Interviewer: The target is a putative dipeptidase from Acetobacter, possibly one domain of it: MEYAEFPALPGTRWSDRLKDVRPAQGAIGLEGACPAYLSAMVSNPTQVLNIIDAVREVKSPHEISRIAWTSDVMTQALAMMLGAVKNGTMVAHAIAGVTPYFYQRCLTEAPNYNVMSTHAAGLIQPPAYTDDPHNFSCLTAPCEPGGPFLGLIAGKINGYGAEIERTFFLEHVPEEARKPFDTMMEMRHKAYSMLKPGAVGSDIDAACLAIAKKAGYDTPLHRTGHSFGVTSHEAPFLAIGEDNVIQPGMLFSIEPGIYISGKAGFRHSDTVLVTETGYEILTKYPDDKEELTLA

The starting design is an 82-residue minibinder: GIYTVNVSIIRQSEDGMDIYSGLFPWDVDPDDMEDVKEMAEEILSFYGVNESVEVTKIGDVFAVKKELKDGDLLEAAFIPTN

The predicted pose of the binder on its target:
């Protein structure tokens, strides 16, 4: 692979540097994110190929090993965070132990730990906040008996991301929460039943949407799944309109949810690896509403 | 002492939220709210918040809520970790 340096000296232009590296004749392949002004500086025919993005969709054994370890750290952090939730506990106090636990695991176990590419957060939504999947402006809110609550651990270790989310309850499950929770679980079970090599991502999302609609709920506020890599939300997606064929070595957040505007939201999320014959959940944690009812 | 810091910023222009968490050892007098304010502002600057804030003490937690100049909504908590 040939490279040319772009010197910071006055009078140096991108068009001059591109002549140094482009073939004199023939077509040039571009990633879809290539700025139009750069492609305009070459006289060669161009074609959008997106080769780098395609290579990143299937994870290497090394990447899988790092994501599996990250998933274990995140799962144990969730267990600890949920263990801190008691009647009257401020959200800030419930999540406070996550960060020191996370860095302790990284400093003692992570090979070649890189602080600049490592971060994690624990988050909790009390019931009043759960109907908006992205509203975590609730740090001083108390945790009171009932639910649903959302607990979330997400982050990266040396750039390798994972997440886990659980809808949980404190002391009891409110009667009105049972049907939407069970519907979310039906969607979750359906997604996993379809998750294998050769499946089409949009079919999985459509099947989950159909379950929600049949149960009388609105269209979910987010897609059934997304992948991880350099970013926390990247292709491939499990979404209507995304016709990606699922392959071994792909990773997904599997997170079908039910949202009742003005009332509550319900979701579980796991980091899941597609294997040669099916899937493996990397964030292994209880998902049943009885086990997720904290004392 | 050591403070666990959680920061949430709801972005008005992009319909998103940025979330940060960190550990900050800081020699602060927890009963001197000007000292606490200086700590909070310095730590928030690491997360790109360069505006003055008001700090409220709730139990042993120092809390900040503010609408930033660009319309983004900031919430932060500074929690002693010992």
């Amino acid at each position: 692979m040939e490279y040319a340096e772009f010197p910071a000296l006055p009078g140096t232009r991108w068009s001059d540097r591109l002549k140094d590296v482009r073939p004199a004749q023939g077509a040039i392949g571009l990633e879809g994110a290539c700025p139009a002004y750069l492609s305009a500086m070459v006289s060669n025919p161009t074609q959008v190929l997106n080769i780098i993005d395609a290579v990143r969709e299937v994870k290497s054994p090394h990447e899988i090993s790092r994501i599996a370890w990250t998933s274990d750290v995140m799962t144990q952090a969730l267990a600890m965070m949920l263990g801190a939730v008691k009647n009257g506990t401020m959200v800030a106090h419930a999540i406070a132990g996550v960060t020191p636990y996370f860095y302790q695991r990284c400093l003692t176990e992570a090979p070649n730990y890189n602080v600049m590419s490592t971060h994690a957060a624990g988050l909790i939504q009390p019931p009043a906040y759960t109907d908006d999947p992205h509203n975590f402006s609730c740090l001083t809110a108390p945790c009171e008996p009932g639910g649903p609550f959302l607990g979330l651990i997400a982050g990266k270790i040396n750039g390798y991301g994972a997440e886990i989310e659980r809808t949980f309850f404190l002391e009891h499950v409110p009667e009105e929460a049972r049907k939407p929770f069970d519907t979310m679980m039906e969607m979750r079970h359906k997604a996993y039943s379809m998750l294998k090599p050769g499946a089409v991502g949009s079919d999985i999302d459509a099947a989950c949407l159909a379950i929600a609609k049949k149960a009388g709920y609105d269209t979910p506020l987010h897609r059934t799944g997304h992948s991880f890599g350099v970013t926390s939300h990247e292709a491939p997606f499990l979404a209507i309109g995304e016709d990606n064929v699922i392959q071994p070595g792909m990773l997904f957040s599997i997170e079908p949810g039910i949202y009742i505007s003005g009332k509550a939201g319900f979701r579980h999320s796991d980091t899941v690896l597609v294997t040669e014959t099916g899937y493996e959940i990397l964030t292994k944690y209880p998902d049943d509403k009885e086990e997720l009812t904290l004392a | 002492g050591i403070y666990t810091v959680n920061v949430s910023i709801i972005r008005q222009s992009e319909d998103g939220m940025d979330i940060y968490s960190g550990l900050f050892p800081w020699d602060v007098d927890p009963d001197d709210m000007e000292d606490v304010k200086e700590m909070a502002e310095e730590i928030l600057s690491f997360y790109g918040v360069n505006e003055s804030v008001e700090v409220t003490k709730i139990g042993d937690v120092f809390a900040v809520k503010k609408e930033l100049k660009d319309g983004d909504l900031l919430e932060a908590a500074f929690i002693p970790t010992n």

Where do they meet?

Designer: The binder's strands cover the target's helical residues Ala92 to Tyr103, strand residues including Ala121 and Leu123, and loop residues Met90 and His134 to Thr140. All structures and binding effects here are computed, not measured.

Interviewer: The first trial changes the binder's Thr4 to Glu, Leu23 to Met and Glu75 to Lys. On the target, Thr4 hydrogen-bonds to Ala96's backbone, Leu23 rests on Thr99 and Pro100, and Glu75 hydrogen-bonds to the backbone of Cys138 and Leu139. How does the variant compare?

Designer: It probably falls far below the starting design, which remains the current lead. No reliable pose emerges. Lysine likely cannot replace glutamate's backbone bonds, but any of the mutations could contribute.

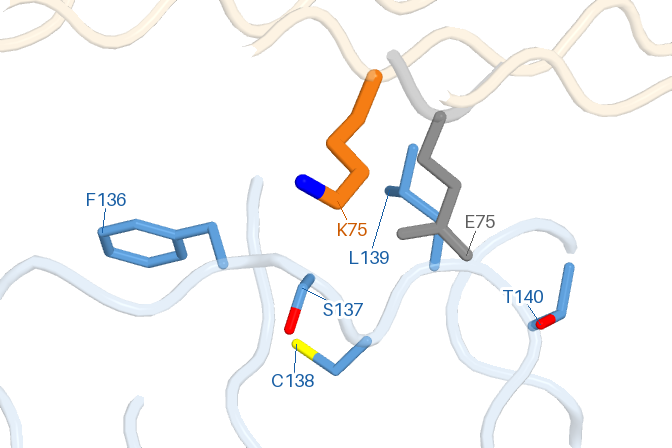
Glu75 to Lys beside target Ser137 to Leu139, with the old side chain gray, the new one orange and target residues blue. Only one of the repeated predictions is pictured each time, with dashes for its possible hydrogen bonds; the text follows the consensus of the predictions, so the two can differ.

Interviewer: Next come Ile58 to Tyr, Lys65 to Ile and Ala76 to Asn. Ile58 lies against target Met90 and Thr140, while Lys65 grazes Ser137 and Ala76 grazes Leu139. Which way does binding move?

Designer: Sharply downward in the prediction, with no dependable placement. Tyrosine may be too bulky there, though its effect isn't isolated.

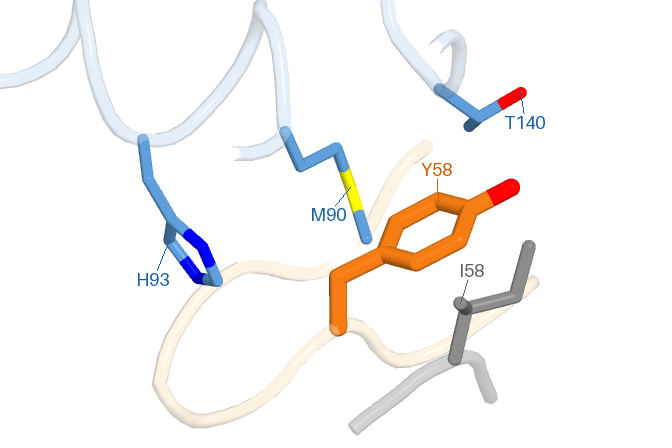
Ile58 to Tyr, overlaid on the earlier pose, near target Met90, His93 and Thr140.

Interviewer: Take Thr4 to Val, Ile10 to Asn and Ser21 to Leu. Thr4 bonds to target Ala96, Ile10 brushes Asn135 and Ser137, and Ser21 hydrogen-bonds to Thr99 and touches Ala121. Keep or drop?

Designer: Drop it; predicted binding suffers badly and the pose is uncertain. Two hydrogen-bonding hydroxyls disappear and leucine may crowd position 21, but these effects can't be separated.

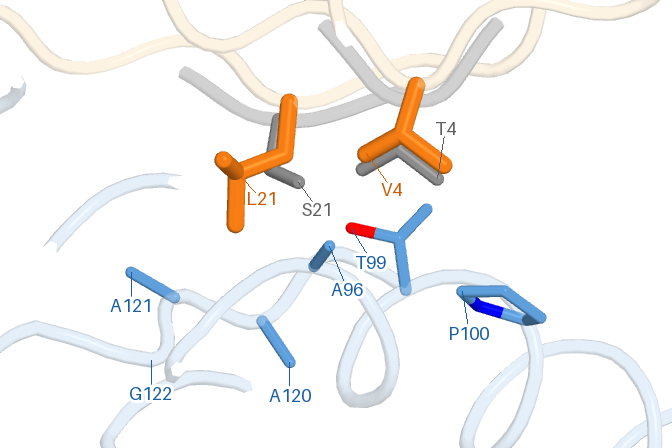
Ser21 to Leu and Thr4 to Val near target Ala96, Thr99 and Ala121.

Interviewer: Now Ser8 to Leu, Ser21 to Val and Glu75 to Lys. Ser8 has no stable contact, Ser21 bonds to target Thr99, and Glu75 holds the Cys138 and Leu139 backbone. Stronger or weaker?

Designer: Predicted to be weaker. In a shifted pose, Leu8 reaches target Ile95 and Leu139, but Val21 keeps only Ala121 and Lys75 only Ser137. The lost hydrogen bonds plausibly outweigh the added nonpolar contact.

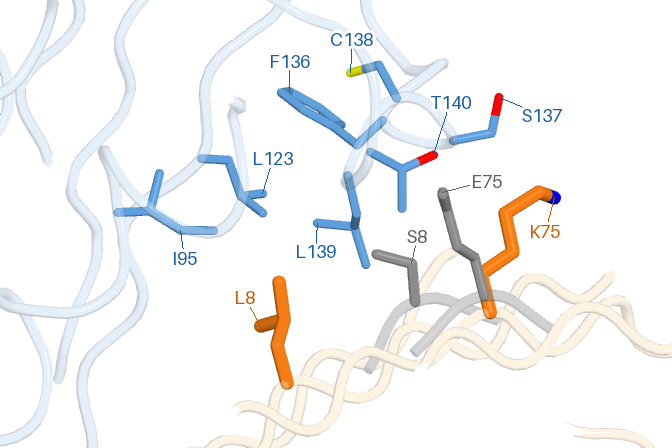
Glu75 to Lys and Ser8 to Leu near target Ile95, Ser137 and Leu139.

Interviewer: How does Thr4 to Met alone compare, given threonine's bond and packing with target Ala96?

Designer: It probably matches the current lead, which stays. Met4 makes no lasting contact, but the pose shifts and the binder's Asn6 takes over the Ala96 bond, perhaps compensating.

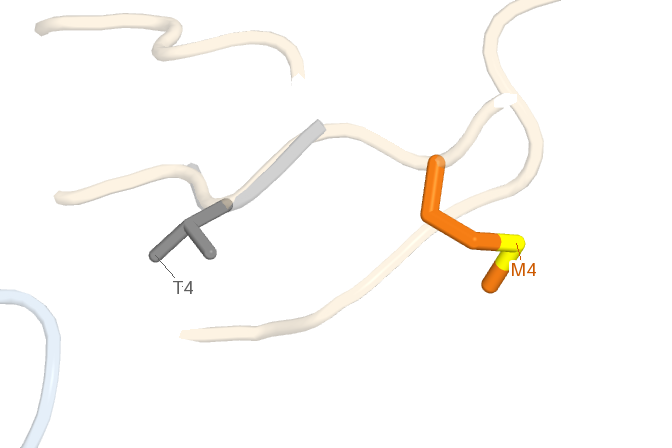
Thr4 to Met, with the old binder overlaid on the new pose.

Interviewer: Where does Ile58 to Gly push binding? That isoleucine sits against target Met90 and Thr140.

Designer: Steeply downward, by prediction. Gly58 only skims Met90. Glycine removes the nonpolar packing and may loosen the strand; with the tyrosine variant, this suggests a medium-sized side chain fits best.

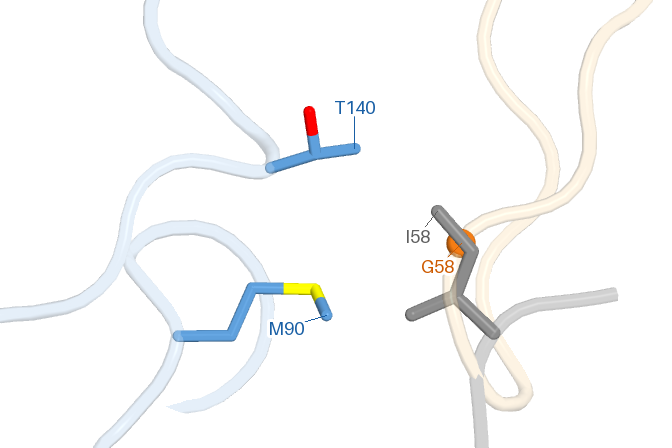
Ile58 to Gly beside target Met90 and Thr140.

Interviewer: Ala76 only just reaches target Leu139. Would you keep Ala76 to Ile?

Designer: Drop it; modelled binding suffers greatly, and no convincing pose forms. The contacts don't explain that. Position 76 may face the binder's own core, with little room for isoleucine or the earlier asparagine.

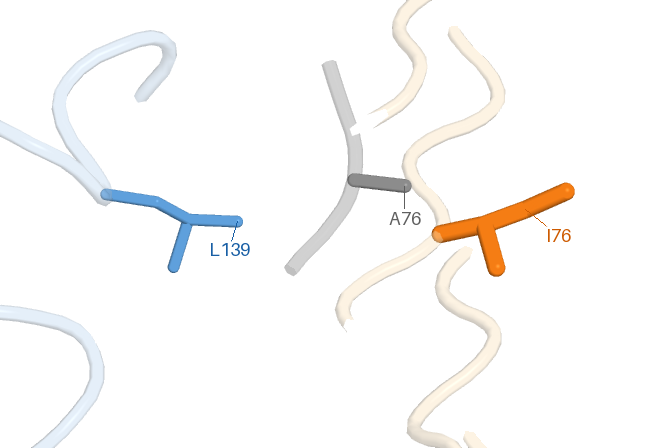
Ala76 to Ile near target Leu139.

Interviewer: Its neighbor Ala77 nestles against target Leu139. Does Ala77 to Leu strengthen or weaken binding?

Designer: It is predicted to weaken it. Leu77 adds contact with target Ala92, but the binder's Glu75 loses its bond to Leu139's backbone. The extra bulk may wedge the surfaces apart.

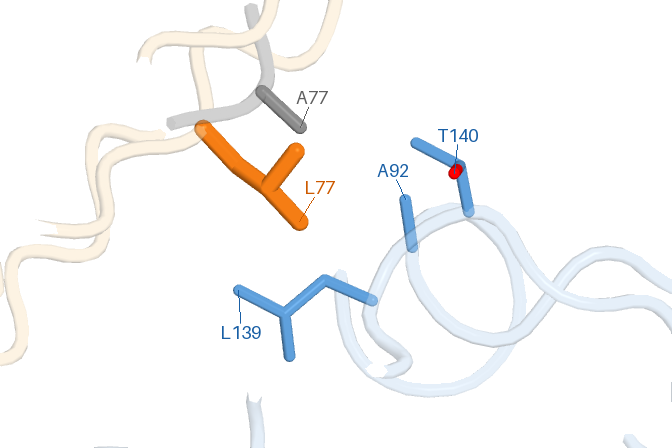
Ala77 to Leu near target Ala92, Leu139 and Thr140.

Interviewer: Ile79 covers target Ala92 and Ala96. How does Ile79 to Lys measure up?

Designer: It probably underperforms the current lead. The binder adopts a different pose, with Lys79 against target His93. A charge likely suits the nonpolar alanine patch poorly.

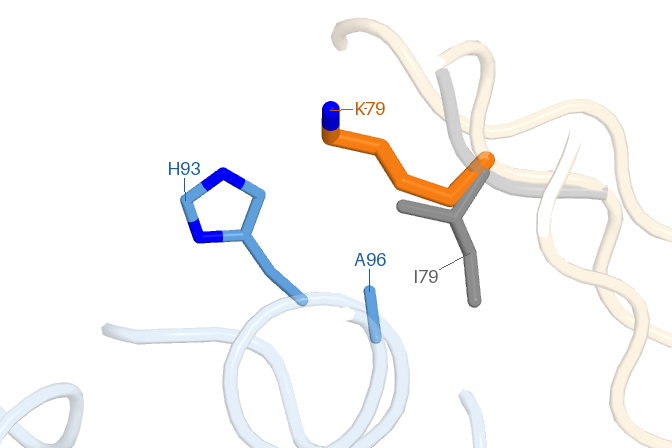
Ile79 to Lys near target His93 and Ala96, with the old binder overlaid on the new pose.

Interviewer: Glu67 has no consistent contact with the target. Which way does Glu67 to Arg move binding?

Designer: Strongly upward in the prediction, making this the current lead. Arg67 has no stable contact either. The binder's Asn6 bonds to target Ala96 and Ser8 meets Leu139, but similar changes brought no gain with Met4, so contacts don't explain it. The charge reversal may act through the binder's fold or longer-range electrostatics.

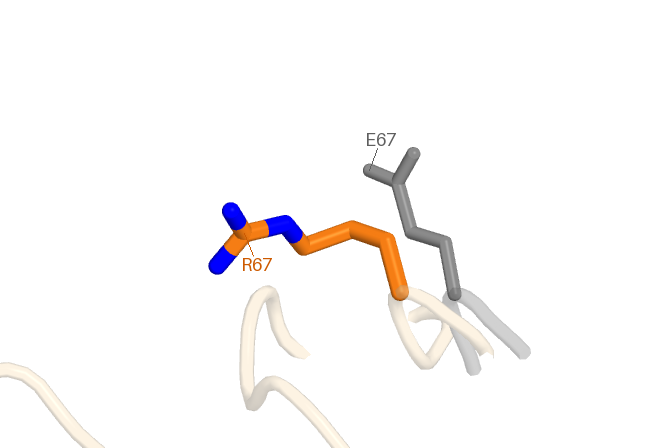
Glu67 to Arg on the binder.

Interviewer: On that lead, consider Gln12 to Lys, Ile19 to Met and Ser21 to Gly. Gln12 hydrogen-bonds to target Ser137 and His134's backbone, Ile19 touches Ala121 and Leu123, and Ser21 bonds to Thr99 and Ala120's backbone. Keep or drop?

Designer: Drop it; expected binding suffers. The pose shifts, and Met19 extends to target Leu152 and Ala154, but Lys12 loses its grip and Gly21 makes only glancing contact. Lost hydrogen bonds may be the cost.

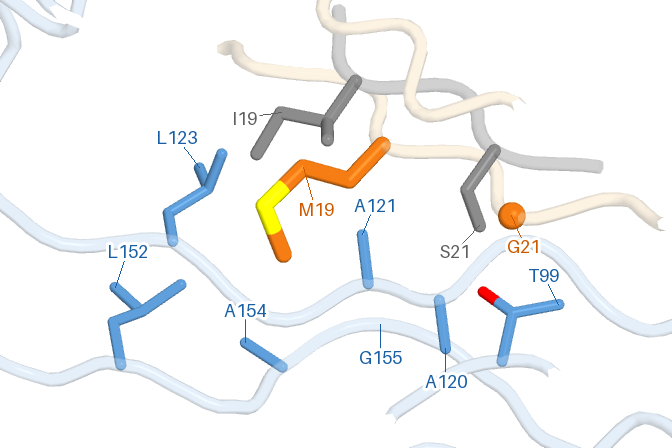
Ile19 to Met and Ser21 to Gly near target Thr99, Ala121, Leu123 and Leu152.

Interviewer: Next are Ser8 to Phe, Ile19 to Gln and Ile79 to Val. These positions currently meet target Leu139, Ala121 with Leu123, and Ala92, respectively. Stronger or weaker?

Designer: Weaker, the prediction says. Phe8 adds target Ile95 and Ala96, and Val79 retains Ala92, but Gln19 merely brushes Ala121. A polar amide on that nonpolar patch is a plausible culprit, though not an isolated one.

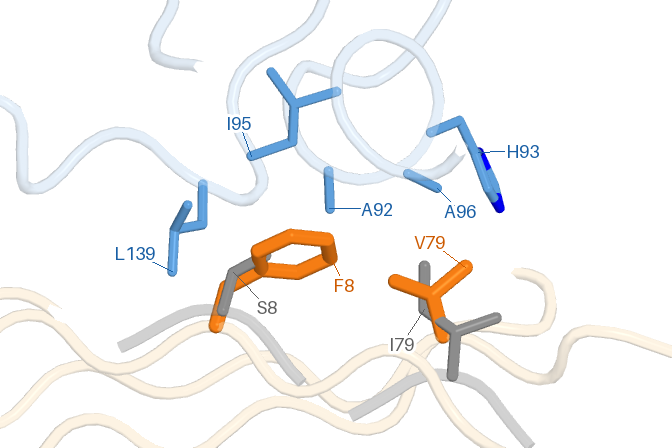
Ser8 to Phe and Ile79 to Val near target Ala92, Ile95, Ala96 and Leu139.

Interviewer: How does Gln12 to Lys fare alone, given glutamine's bonds to target His134 and Ser137?

Designer: It probably trails the current lead by a wide margin. Lys12 finds no steady partner. Glutamine both donates and accepts hydrogen bonds, whereas lysine only donates and adds charge. This mutation may account for the earlier combination's decline.

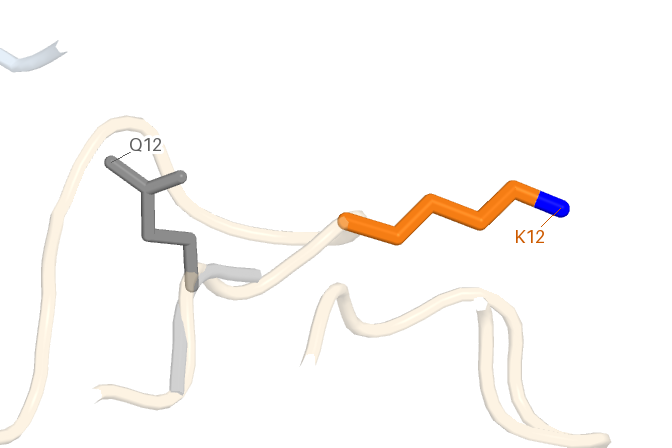
Gln12 to Lys, with the old binder overlaid on the new pose.

Interviewer: Now Ile19 to Met, Ser21 to Gly and Glu42 to Asp. Ile19 touches target Ala121 and Leu123, Ser21 bonds to Thr99 and Ala120, and Glu42, in the binder's helix, has no regular contact. Which direction?

Designer: Upward, as modelled, so this becomes the current lead. Met19 keeps both partners and adds target Leu152, Gly21 sits lightly against the surface, and Asp42 still has no regular contact. Methionine's reach may fill the nonpolar patch better while Gln12 holds the loop, but no single mutation can be credited.

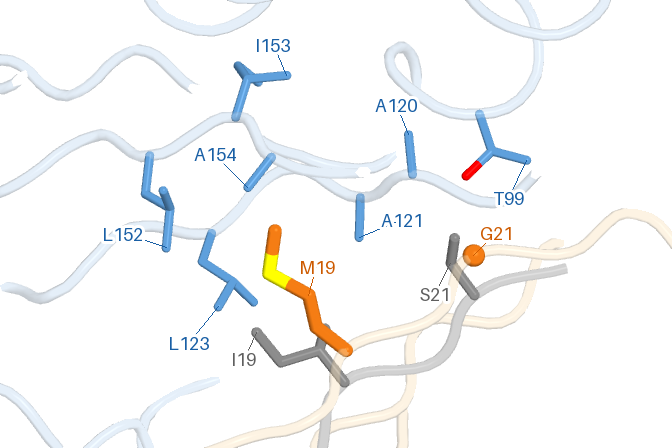
Ile19 to Met and Ser21 to Gly near target Ala121, Leu123, Leu152 and Ala154.

Interviewer: Which design is best overall?

Designer: That one, carrying Ile19 to Met, Ser21 to Gly, Glu42 to Asp and Glu67 to Arg. It has a confidently modelled interface and is predicted to bind far better than the start: GIYTVNVSIIRQSEDGMDMYGGLFPWDVDPDDMEDVKEMAEDILSFYGVNESVEVTKIGDVFAVKKRLKDGDLLEAAFIPTN

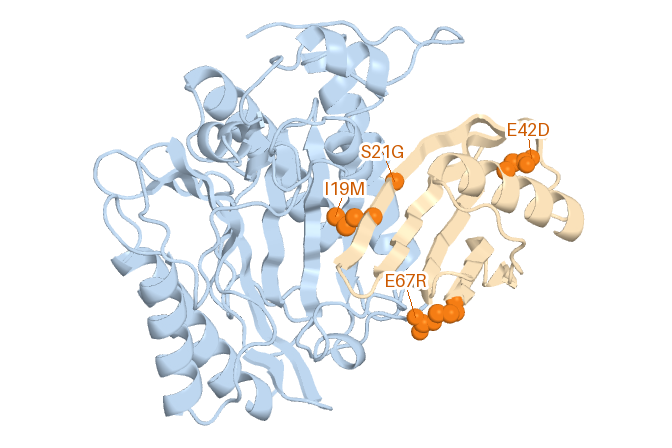
The final complex, with the target pale blue, the binder pale orange and changed side chains as orange spheres.

Interviewer: What does this target want from a binder?

Designer: The predictions favor hydrogen bonds to its exposed backbone: binder Gln12 to His134 and Phe136, Glu75 to Cys138 and Leu139, and Asn6 to Ala96. Asp60 adds a bond to target His93.

Around these, they favor medium-sized nonpolar side chains: binder Ile10, Met17 and Met19 across target Leu123 and its surroundings, Leu23 on Thr99 and Pro100, and Ile58 and Val61 on Met90. Small residues seem to suit binder positions 21, 76 and 77, and Arg67 helps without steady contact.

They disfavor lysine at binder positions 12 and 79, glycine at 58 and extra bulk at 76 or 77. Lysine at 75 and glutamine at 19 also look unfavorable, though both appear only alongside other mutations.